# Mutational analysis of a nanobody against a HicA family toxin

The surface covered by the starting nanobody consists of a helix and nearby loops, where nonpolar side chains lie among charged ones. It belongs to a type II toxin-antitoxin system HicA family toxin from Actinomycetes, and the sequence may represent a single domain. All structures and binding effects described here are computational predictions, with no experimental measurements behind them.

Target: MPVLVMAPLTSATMGEQWPSLRGRRMRAILERLCGDPVRREGSHCTFRSPKTGELFTFAYHDNREIRGHMVRRILVVDVGLKTEEARREAR

Starting nanobody: QVQLQESGGGLVQAGGSLRVSCAASGRDADLVVMAWFRQAPGKEREFLAAMASVDIEHYGDSVRGRFTISRDYAKNSVDLQLDGLRPEDTAVYYCAAQWRYRNPEEEKLYDYWGQGTQVTVSS

Predicted starting complex, target first:
């Protein structure tokens, strides 16, 4: 099966190719893109997606790292950025 | 420091169409929202349309269905297609931008403004 071996598994969309971010950095990105949180409770911030209008909750500690696959999911799925835009934000 | 420059204004007959464009330039012109407002003589500035970086379109009620906003992120520009123009659409059309997302209809929340381009619709 050498011919098709590897294109679909490029995993460009997999979290392993995305940087981890500190919670403080992720919160700053979300506040820039989504505005002020609609609710803050301890380590949880709730934002409104600018794309869908739906609420999503981000749990963080300022110094805790958020793994790259979760960074991708939050930015692409919850916020609604295209993958290229999400990569730029996460750098 | 971001500068916004509008273009494409002019004189058009009623029922006609016009496309106004806005280009953003300057250091760190990573704008989250770009929008269009207008101001007719003697009236307050009116929100027309906005586009956020996530392709969310917002339209003012008075122009929904007649105006179409589009954004070119590679060119760092935003356009407004004005269709079905009427004499009451005569105004100075202003480009505005936010570097972070806030209520797009609230003019006082915009960080940057262009100088405006005149659109005149004749009978």
């Amino acid at each position: 099966m050498p011919v098709l071996v590897m294109a679909p598994l490029t995993s460009a969309t997999m979290g392993e190719q995305w940087p981890s971010l500190r919670g403080r950095r992720m919160r700053a990105i979300l506040e820039r893109l989504c505005g002020d949180p609609v609710r803050r409770e301890g380590s949880h911030c709730t934002f409104r997606s600018p794309k869908t209008g739906e609420l999503f909750t981000f749990a963080y500690h300022d110094n805790r790292e958020i793994r790259g696959h979760m960074v991708r999911r939050i930015l692409v799925v919850d916020v609604g950025l295209k993958t290229e835009e999400a990569r730029r934000e996460a750098r | 420091q971001v500068q916004l420059q509008e273009s494409g204004g002019g004189l058009v007959q009623a029922g006609g169409s016009l496309r106004v464009s806005c280009a953003a330039s300057g250091r760190d012109a990573d704008l989250v929202v770009m929008a269009w407002f207008r101001q007719a003589p003697g009236k307050e500035r009116e929100f027309l349309a906005a586009m956020a970086s996530v392709d969310i379109e917002h339209y003012g009620d008075s122009v929904r269905g007649r105006f179409t906003i589009s954004r070119d992120y590679a060119k760092n520009s935003v356009d407004l297609q004005l269709d079905g123009l009427r004499p009451e659409d005569t105004a100075v059309y202003y480009c505005a931008a936010q570097w972070r997302y806030r209520n797009p209809e609230e003019e006082k929340l915009y960080d940057y403004w262009g100088q405006g381009t005149q659109v005149t619709v004749s009978s």

Numbering runs sequentially along each chain, without an antibody scheme. The binder's CDR1 and CDR3 loops meet the target around helix residues Arg32, Leu33 and Cys34, while CDR2 reaches target Pro50, Lys51, Leu81 and Lys82. Every mutation is in the binder. Each mutant is built from and compared with the template, the best design up to that point.

## CDR1 and CDR3 at the target helix

With alanine 29 to serine, aspartate 30 to arginine and tyrosine 101 to leucine, predicted affinity rises, and this mutant becomes the template. In CDR1, Ser29 makes no lasting contact, while Arg30 keeps a backbone hydrogen bond to target Arg32 and adds a bond to the backbone of target Arg88, despite bringing positive charge near Arg32. In CDR3, Leu101 retains the main-chain bond to Arg32 and contact with target Leu33 and Cys34, but leaves Pro50.

Elsewhere, binder Val54 gains a backbone hydrogen bond to target Lys51 and contact with Val79, framework Tyr73 meets target Glu85, and binder Ile56 loses target Pro50. No single mutation can be credited.

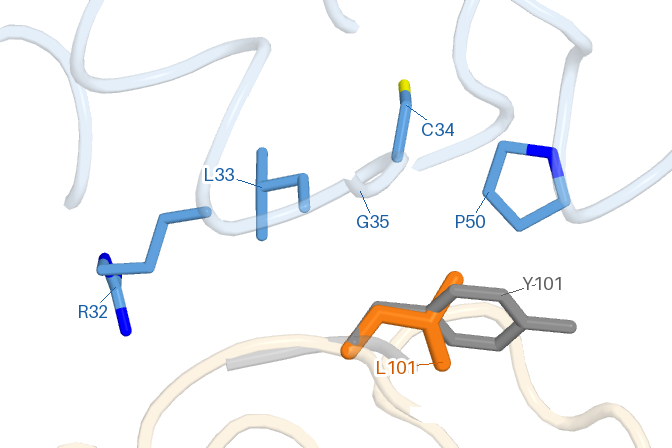
Tyrosine 101 to leucine beside target Arg32, Leu33, Cys34 and Pro50, with the old side chain gray, the new one orange and the target's residues blue. Dashes in these pictures mark polar contacts in a single prediction; the text counts only contacts that most of the models share.

Changing leucine 101 to phenylalanine has a negative predicted effect. The ring keeps target Cys34 and the main-chain bond but loses Leu33, and binder Val54 loses its hydrogen bond to target Lys51. A flexible aliphatic side chain may fit this patch better than a flat ring.

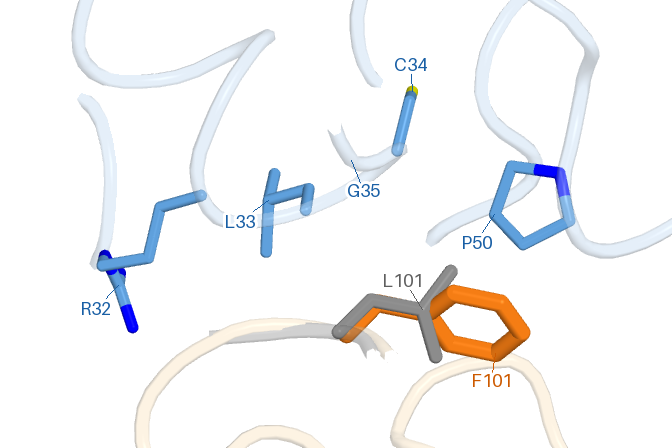
Leucine 101 to phenylalanine near target Leu33 and Cys34.

The arginine 100 to histidine mutant scores far below the template. In CDR3, Arg100 lies against target Arg32, bonds to the backbone of Glu31 and forms a salt bridge with Asp36. Histidine is shorter and mostly neutral, but the mutant cannot be placed reliably on the target, so the cause is uncertain.

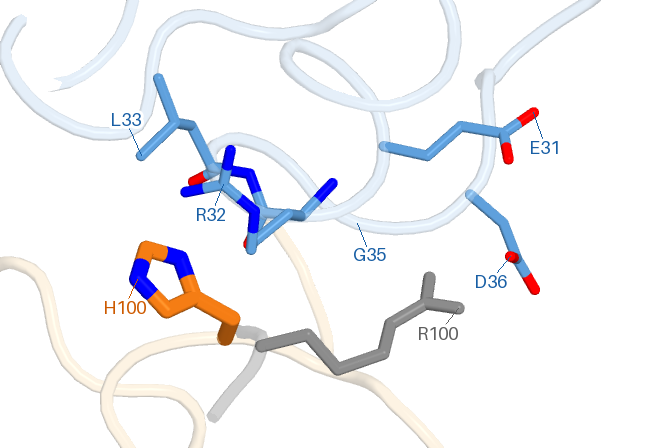
Arginine 100 to histidine near target Glu31, Arg32 and Asp36.

## CDR2 and its flanking loops

Isoleucine 56 to methionine is predicted to be highly damaging. The template's Ile56 rests against target Lys51, whereas the mutant has no dependable binding geometry. The particular shape of isoleucine may matter more here than hydrophobicity alone.

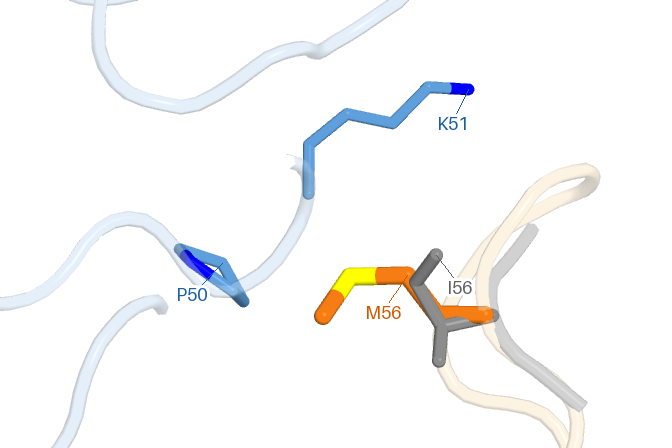
Isoleucine 56 to methionine near target Pro50 and Lys51, with the mutant overlaid on the template's pose.

On mutating aspartate 55 to leucine, predicted affinity falls sharply. Asp55 forms a salt bridge with target Lys82, which leucine cannot make. Without a trustworthy complex for the mutant, the lost charge cannot be separated from the added nonpolar bulk.

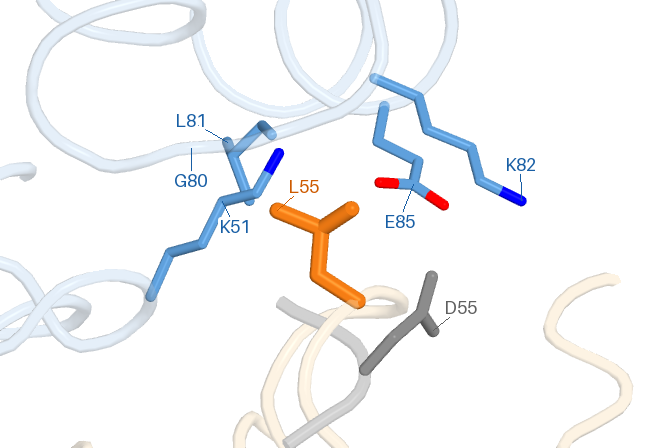
Aspartate 55 to leucine near target Leu81 and Lys82.

Combining arginine 30 to tyrosine, aspartate 55 to tryptophan and arginine 100 to lysine makes the nanobody much less likely to bind, by the model. The mutations replace residues that bond to target Arg88, Lys82 and Asp36, respectively. No convincing arrangement on the target emerges, and their separate effects are unknown.

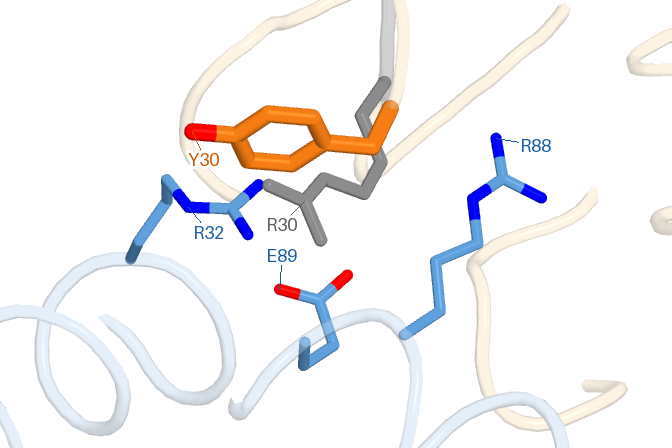
Arginine 30 to tyrosine near target Arg32, Arg88 and Glu89.

Serine 53 to isoleucine is predicted to be advantageous and enters the template. The small, polar serine in CDR2 only grazes target Leu81, whereas isoleucine sits against it. Burial of this nonpolar surface probably explains the gain.

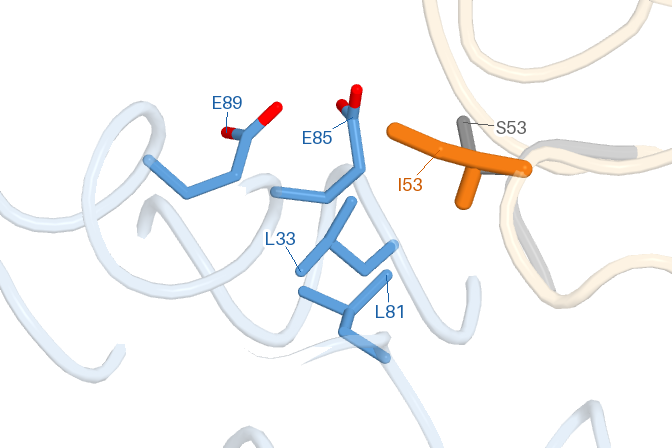
Serine 53 to isoleucine beside target Leu81.

A mutant with arginine 30 to glycine, isoleucine 53 to leucine and isoleucine 56 to leucine scores far below the template. Gly30 keeps the backbone bond to target Arg32 but loses the bond to Arg88. Both leucines broaden their contacts, Leu53 adding target Leu33 and Pro50, and Leu56 adding Pro50. More contact therefore does not ensure a better prediction, although the responsible mutation is unresolved.

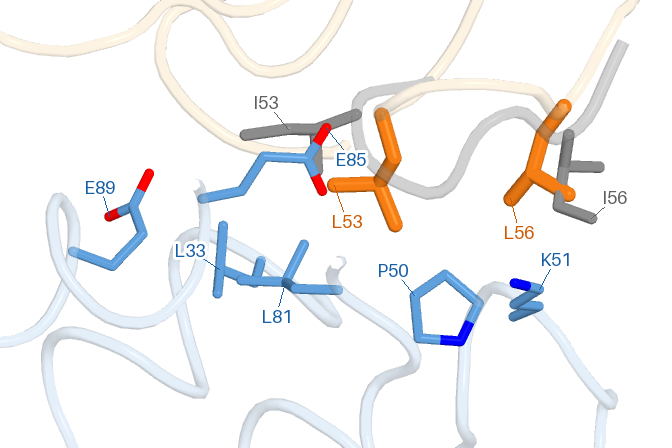
Isoleucine 53 to leucine and isoleucine 56 to leucine near target Leu33, Pro50, Lys51 and Leu81.

## Positions around target Arg32

Arginine 100 to tryptophan lowers predicted affinity. The indole still lies against target Arg32, but the bonds to Glu31 and Asp36 disappear, and binder Ile56 parts from target Lys51. This large ring may be hard to accommodate without disturbing CDR2.

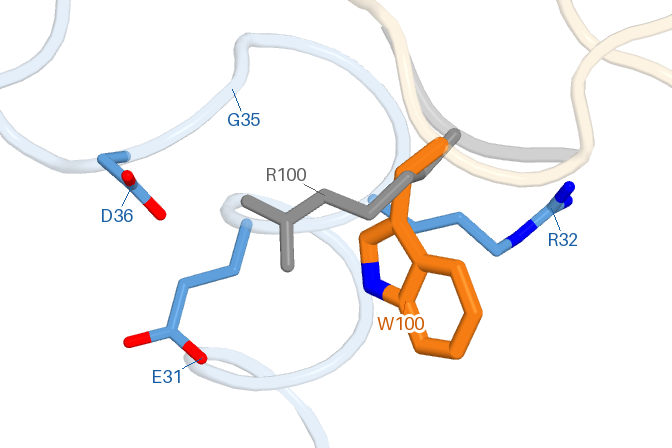
Arginine 100 to tryptophan near target Glu31, Arg32 and Asp36.

For arginine 30 to valine, the predicted effect is negative. The backbone bond to target Arg32 survives, but the bond to Arg88 is lost, as is contact between binder Ile56 and target Lys51. Valine presumably lacks the reach and polar tip that let arginine engage Arg88.

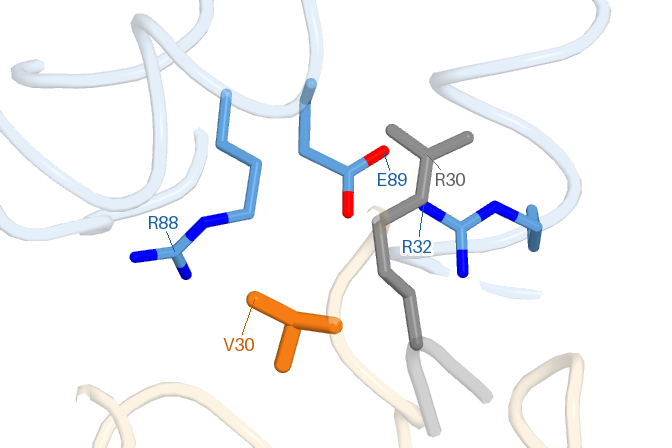
Arginine 30 to valine near target Arg32, Arg88 and Glu89.

## CDR2 beside target Val79 to Lys82

The aspartate 55 to glycine mutant scores above the template and replaces it. Glycine gives up the salt bridge with target Lys82 and makes no persistent contact, so its own contacts do not explain the gain. Given the result with leucine, this position may favor backbone freedom or low bulk over charge pairing.

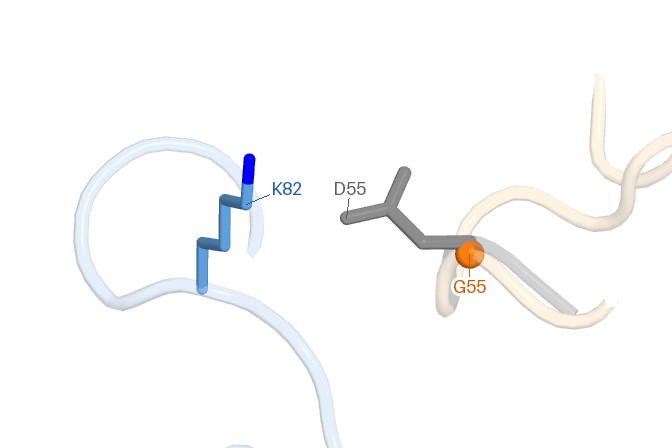
Aspartate 55 to glycine near target Lys82.

Valine 54 to isoleucine causes a steep fall in predicted affinity. Val54 nestles among target Pro50, Lys51, Val79, Gly80 and Leu81, with a backbone hydrogen bond to Lys51. Isoleucine loses that bond along with Val79 and Gly80, which suggests a pocket too snug for one extra carbon.

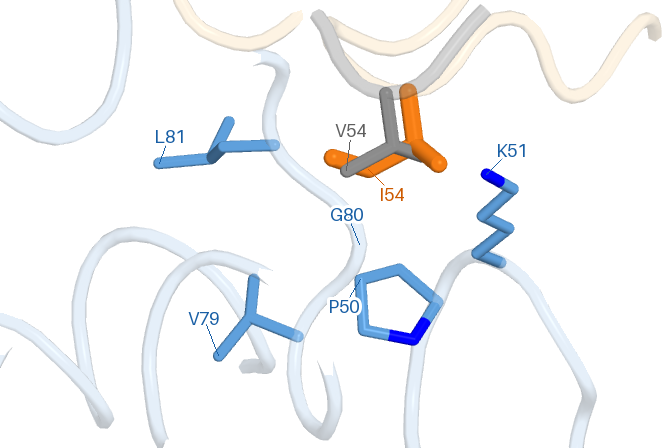
Valine 54 to isoleucine among target Pro50, Lys51, Val79, Gly80 and Leu81.

## CDR3 and neighboring positions

Together, valine 32 to proline, arginine 100 to lysine and arginine 102 to lysine are predicted to be damaging. Binder Pro32, in CDR1, shifts contact from target Arg32 to Leu33. Lys100 preserves the salt bridge with target Asp36 and touches Glu31 and Gly35, but loses Arg32 and the hydrogen bond to Glu31. Position 102 stays clear of the target.

Binder Arg30, which in this template pairs with target Glu89, switches to Glu85 and brings its charge near Arg88. Binder Tyr73 gains target Lys82, and binder Trp99 loses its backbone bond to target Arg32. The weakened hold on Arg32 may account for the decline.

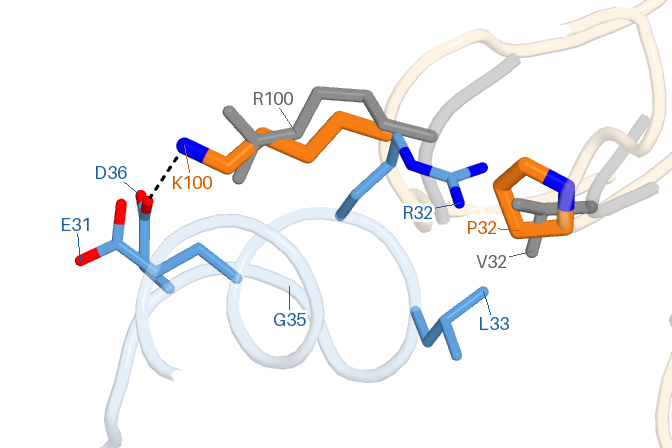
Arginine 100 to lysine and valine 32 to proline near target Glu31, Arg32, Leu33 and Asp36.

The combination of valine 32 to proline, alanine 52 to leucine and tryptophan 99 to arginine scores about level with the template, which is retained. Binder Pro32 again meets target Leu33, and Leu52 brushes target Pro50. Whereas Trp99 lies against and bonds to target Arg32, Arg99 only skims it. Binder Arg30 and Tyr73 shift as in the previous mutant, and Arg100 loses its bond to target Glu31. These contacts do not explain the neutral outcome.

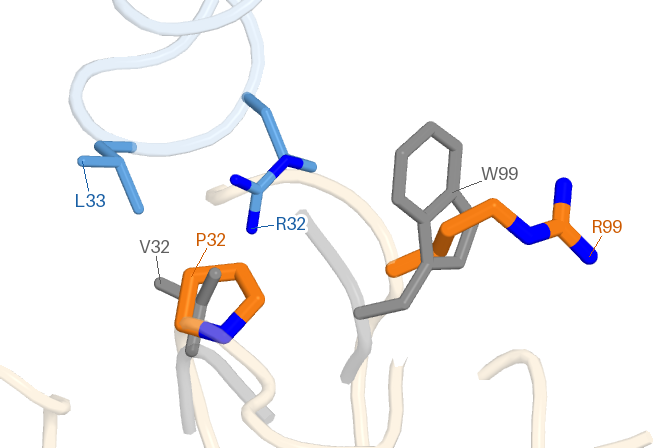
Valine 32 to proline and tryptophan 99 to arginine near target Arg32 and Leu33.

With tryptophan 99 to arginine alone, the nanobody is less likely to bind, by the model. The backbone bond to target Arg32 remains, but the packing against it is lost, as is the salt bridge from binder Arg30 to target Glu89. An aromatic ring plausibly suits Arg32 better than another positive charge, and the accompanying mutations may have offset this cost in the previous mutant.

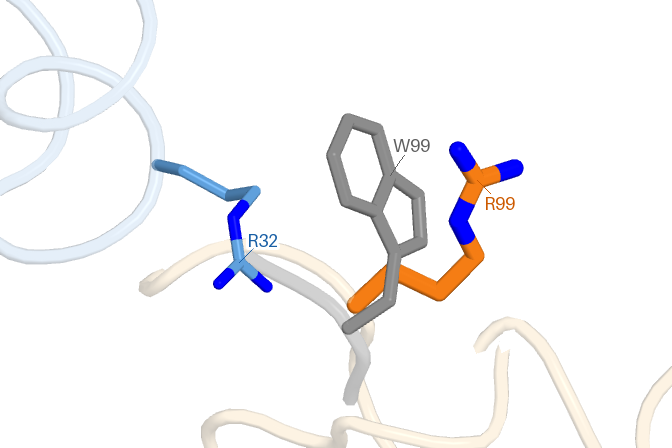
Tryptophan 99 to arginine beside target Arg32.

Arginine 102 to lysine is predicted to be tolerated, with no clear change, and is not carried forward. Neither side chain consistently touches the target. Binder Val32 gains target Leu33 and binder Tyr73 bonds to target Arg88, while binder Arg100 loses its bond to target Glu31.

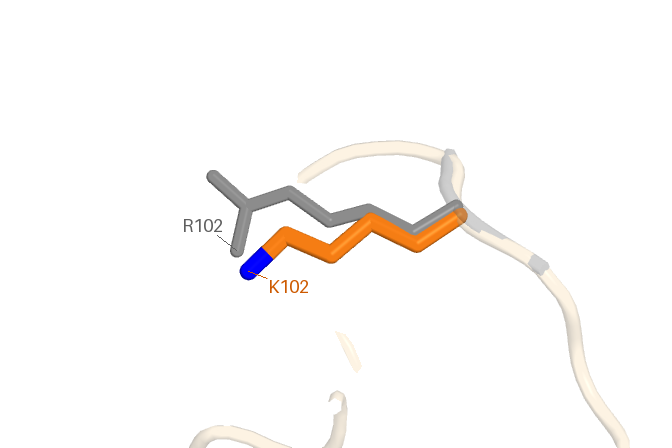
Arginine 102 to lysine, with no target residue near enough to draw.

## Across the three binding loops

The predicted effect of isoleucine 53 to arginine, valine 54 to aspartate and leucine 101 to isoleucine is strongly negative. No reliable complex is obtained. Charges replace the nonpolar side chains facing target Leu81 and its neighbors, which is probably costly, though the altered branching opposite target Leu33 and Cys34 could also contribute.

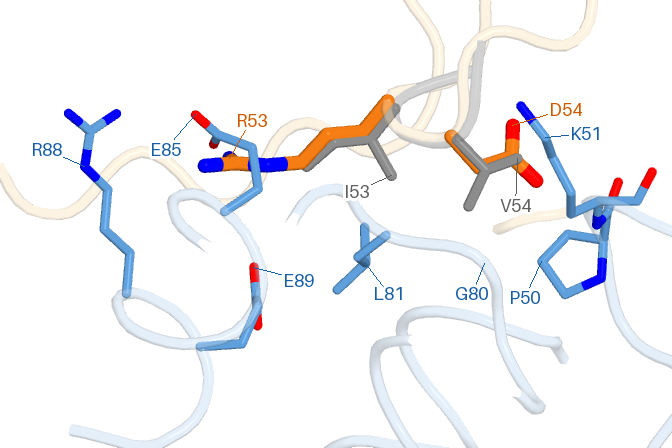
Valine 54 to aspartate and isoleucine 53 to arginine near target Pro50, Lys51 and Leu81, with the mutant overlaid on the template's pose.

Arginine 100 to tyrosine leaves predicted affinity about unchanged, and the template keeps arginine. Tyrosine lies against target Arg32 without bonding to Glu31 or Asp36, so the salt bridge appears dispensable. Its own contacts do not reveal why it is tolerated when tryptophan and histidine, tested on earlier templates, are not.

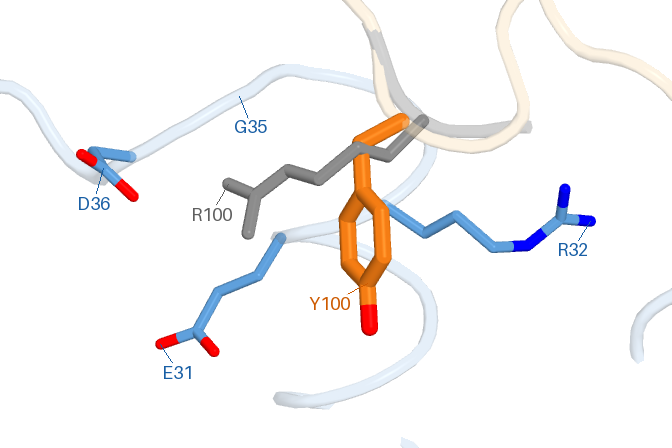
Arginine 100 to tyrosine near target Glu31, Arg32 and Asp36.

Introducing arginine 30 to aspartate, isoleucine 56 to phenylalanine and leucine 109 to tyrosine gives a mutant that scores far below the template. Asp30 loses contact with target Arg88 and turns the salt bridge with Glu89 into a likely repulsion. Phe56 leaves target Lys51 and only brushes Pro50, while position 109 in CDR3 remains outside the interface. Binder Val54 also loses its bond to target Lys51, and binder Tyr73 leaves target Glu85. Either of the first two mutations could be responsible.

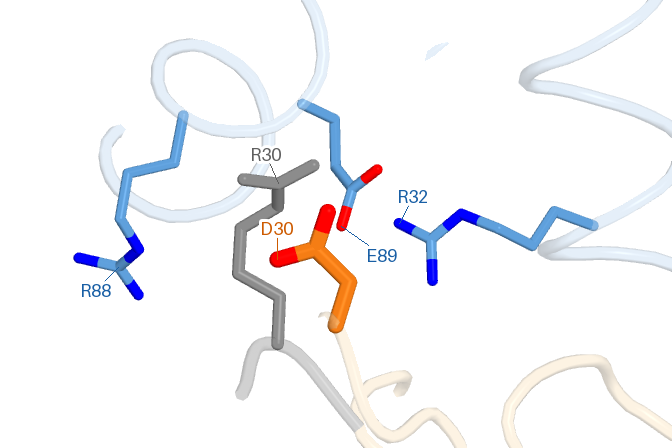
Arginine 30 to aspartate near target Arg32, Arg88 and Glu89.

## What the predictions favor

The best design carries alanine 29 to serine, aspartate 30 to arginine, serine 53 to isoleucine, aspartate 55 to glycine and tyrosine 101 to leucine. It scores far above the starting nanobody, and its interface is predicted with confidence.

Best design: QVQLQESGGGLVQAGGSLRVSCAASGRDSRLVVMAWFRQAPGKEREFLAAMAIVGIEHYGDSVRGRFTISRDYAKNSVDLQLDGLRPEDTAVYYCAAQWRLRNPEEEKLYDYWGQGTQVTVSS

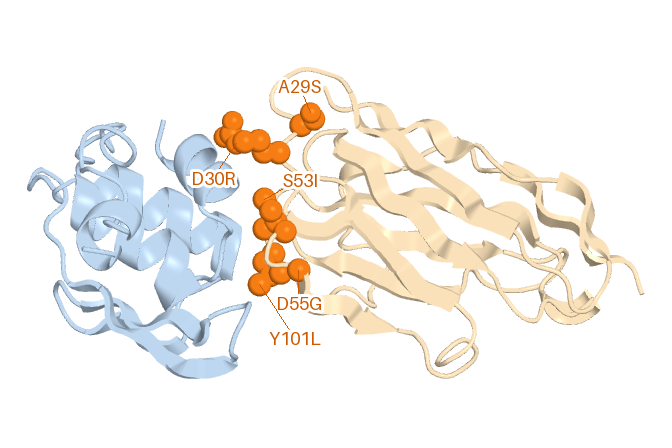
The whole final complex, with the target pale blue, the binder pale orange and side chains that differ from the start as orange spheres.

At the target helix, the predictions favor backbone hydrogen bonds to Arg32 from binder positions 30, 99 and 101. They prefer a long, positive arginine at 30 to reach target Arg88 and Glu89, and an aromatic tryptophan at 99 against Arg32. Arginine or tyrosine suits 100, and leucine at 101 covers target Leu33 and Cys34.

In CDR2, they favor closely fitted aliphatic side chains: Ile53 against target Leu81, Val54 in the pocket between Pro50 and Leu81, and Ile56 against Lys51. Glycine is preferred at 55, even at the cost of a salt bridge.

The predictions argue against enlarging Val54, placing leucine at 55 or replacing Ile56, and, less directly, against charges at 53 and 54. Around the helix, they disfavor valine at 30, arginine alone at 99, histidine or tryptophan at 100 and phenylalanine at 101.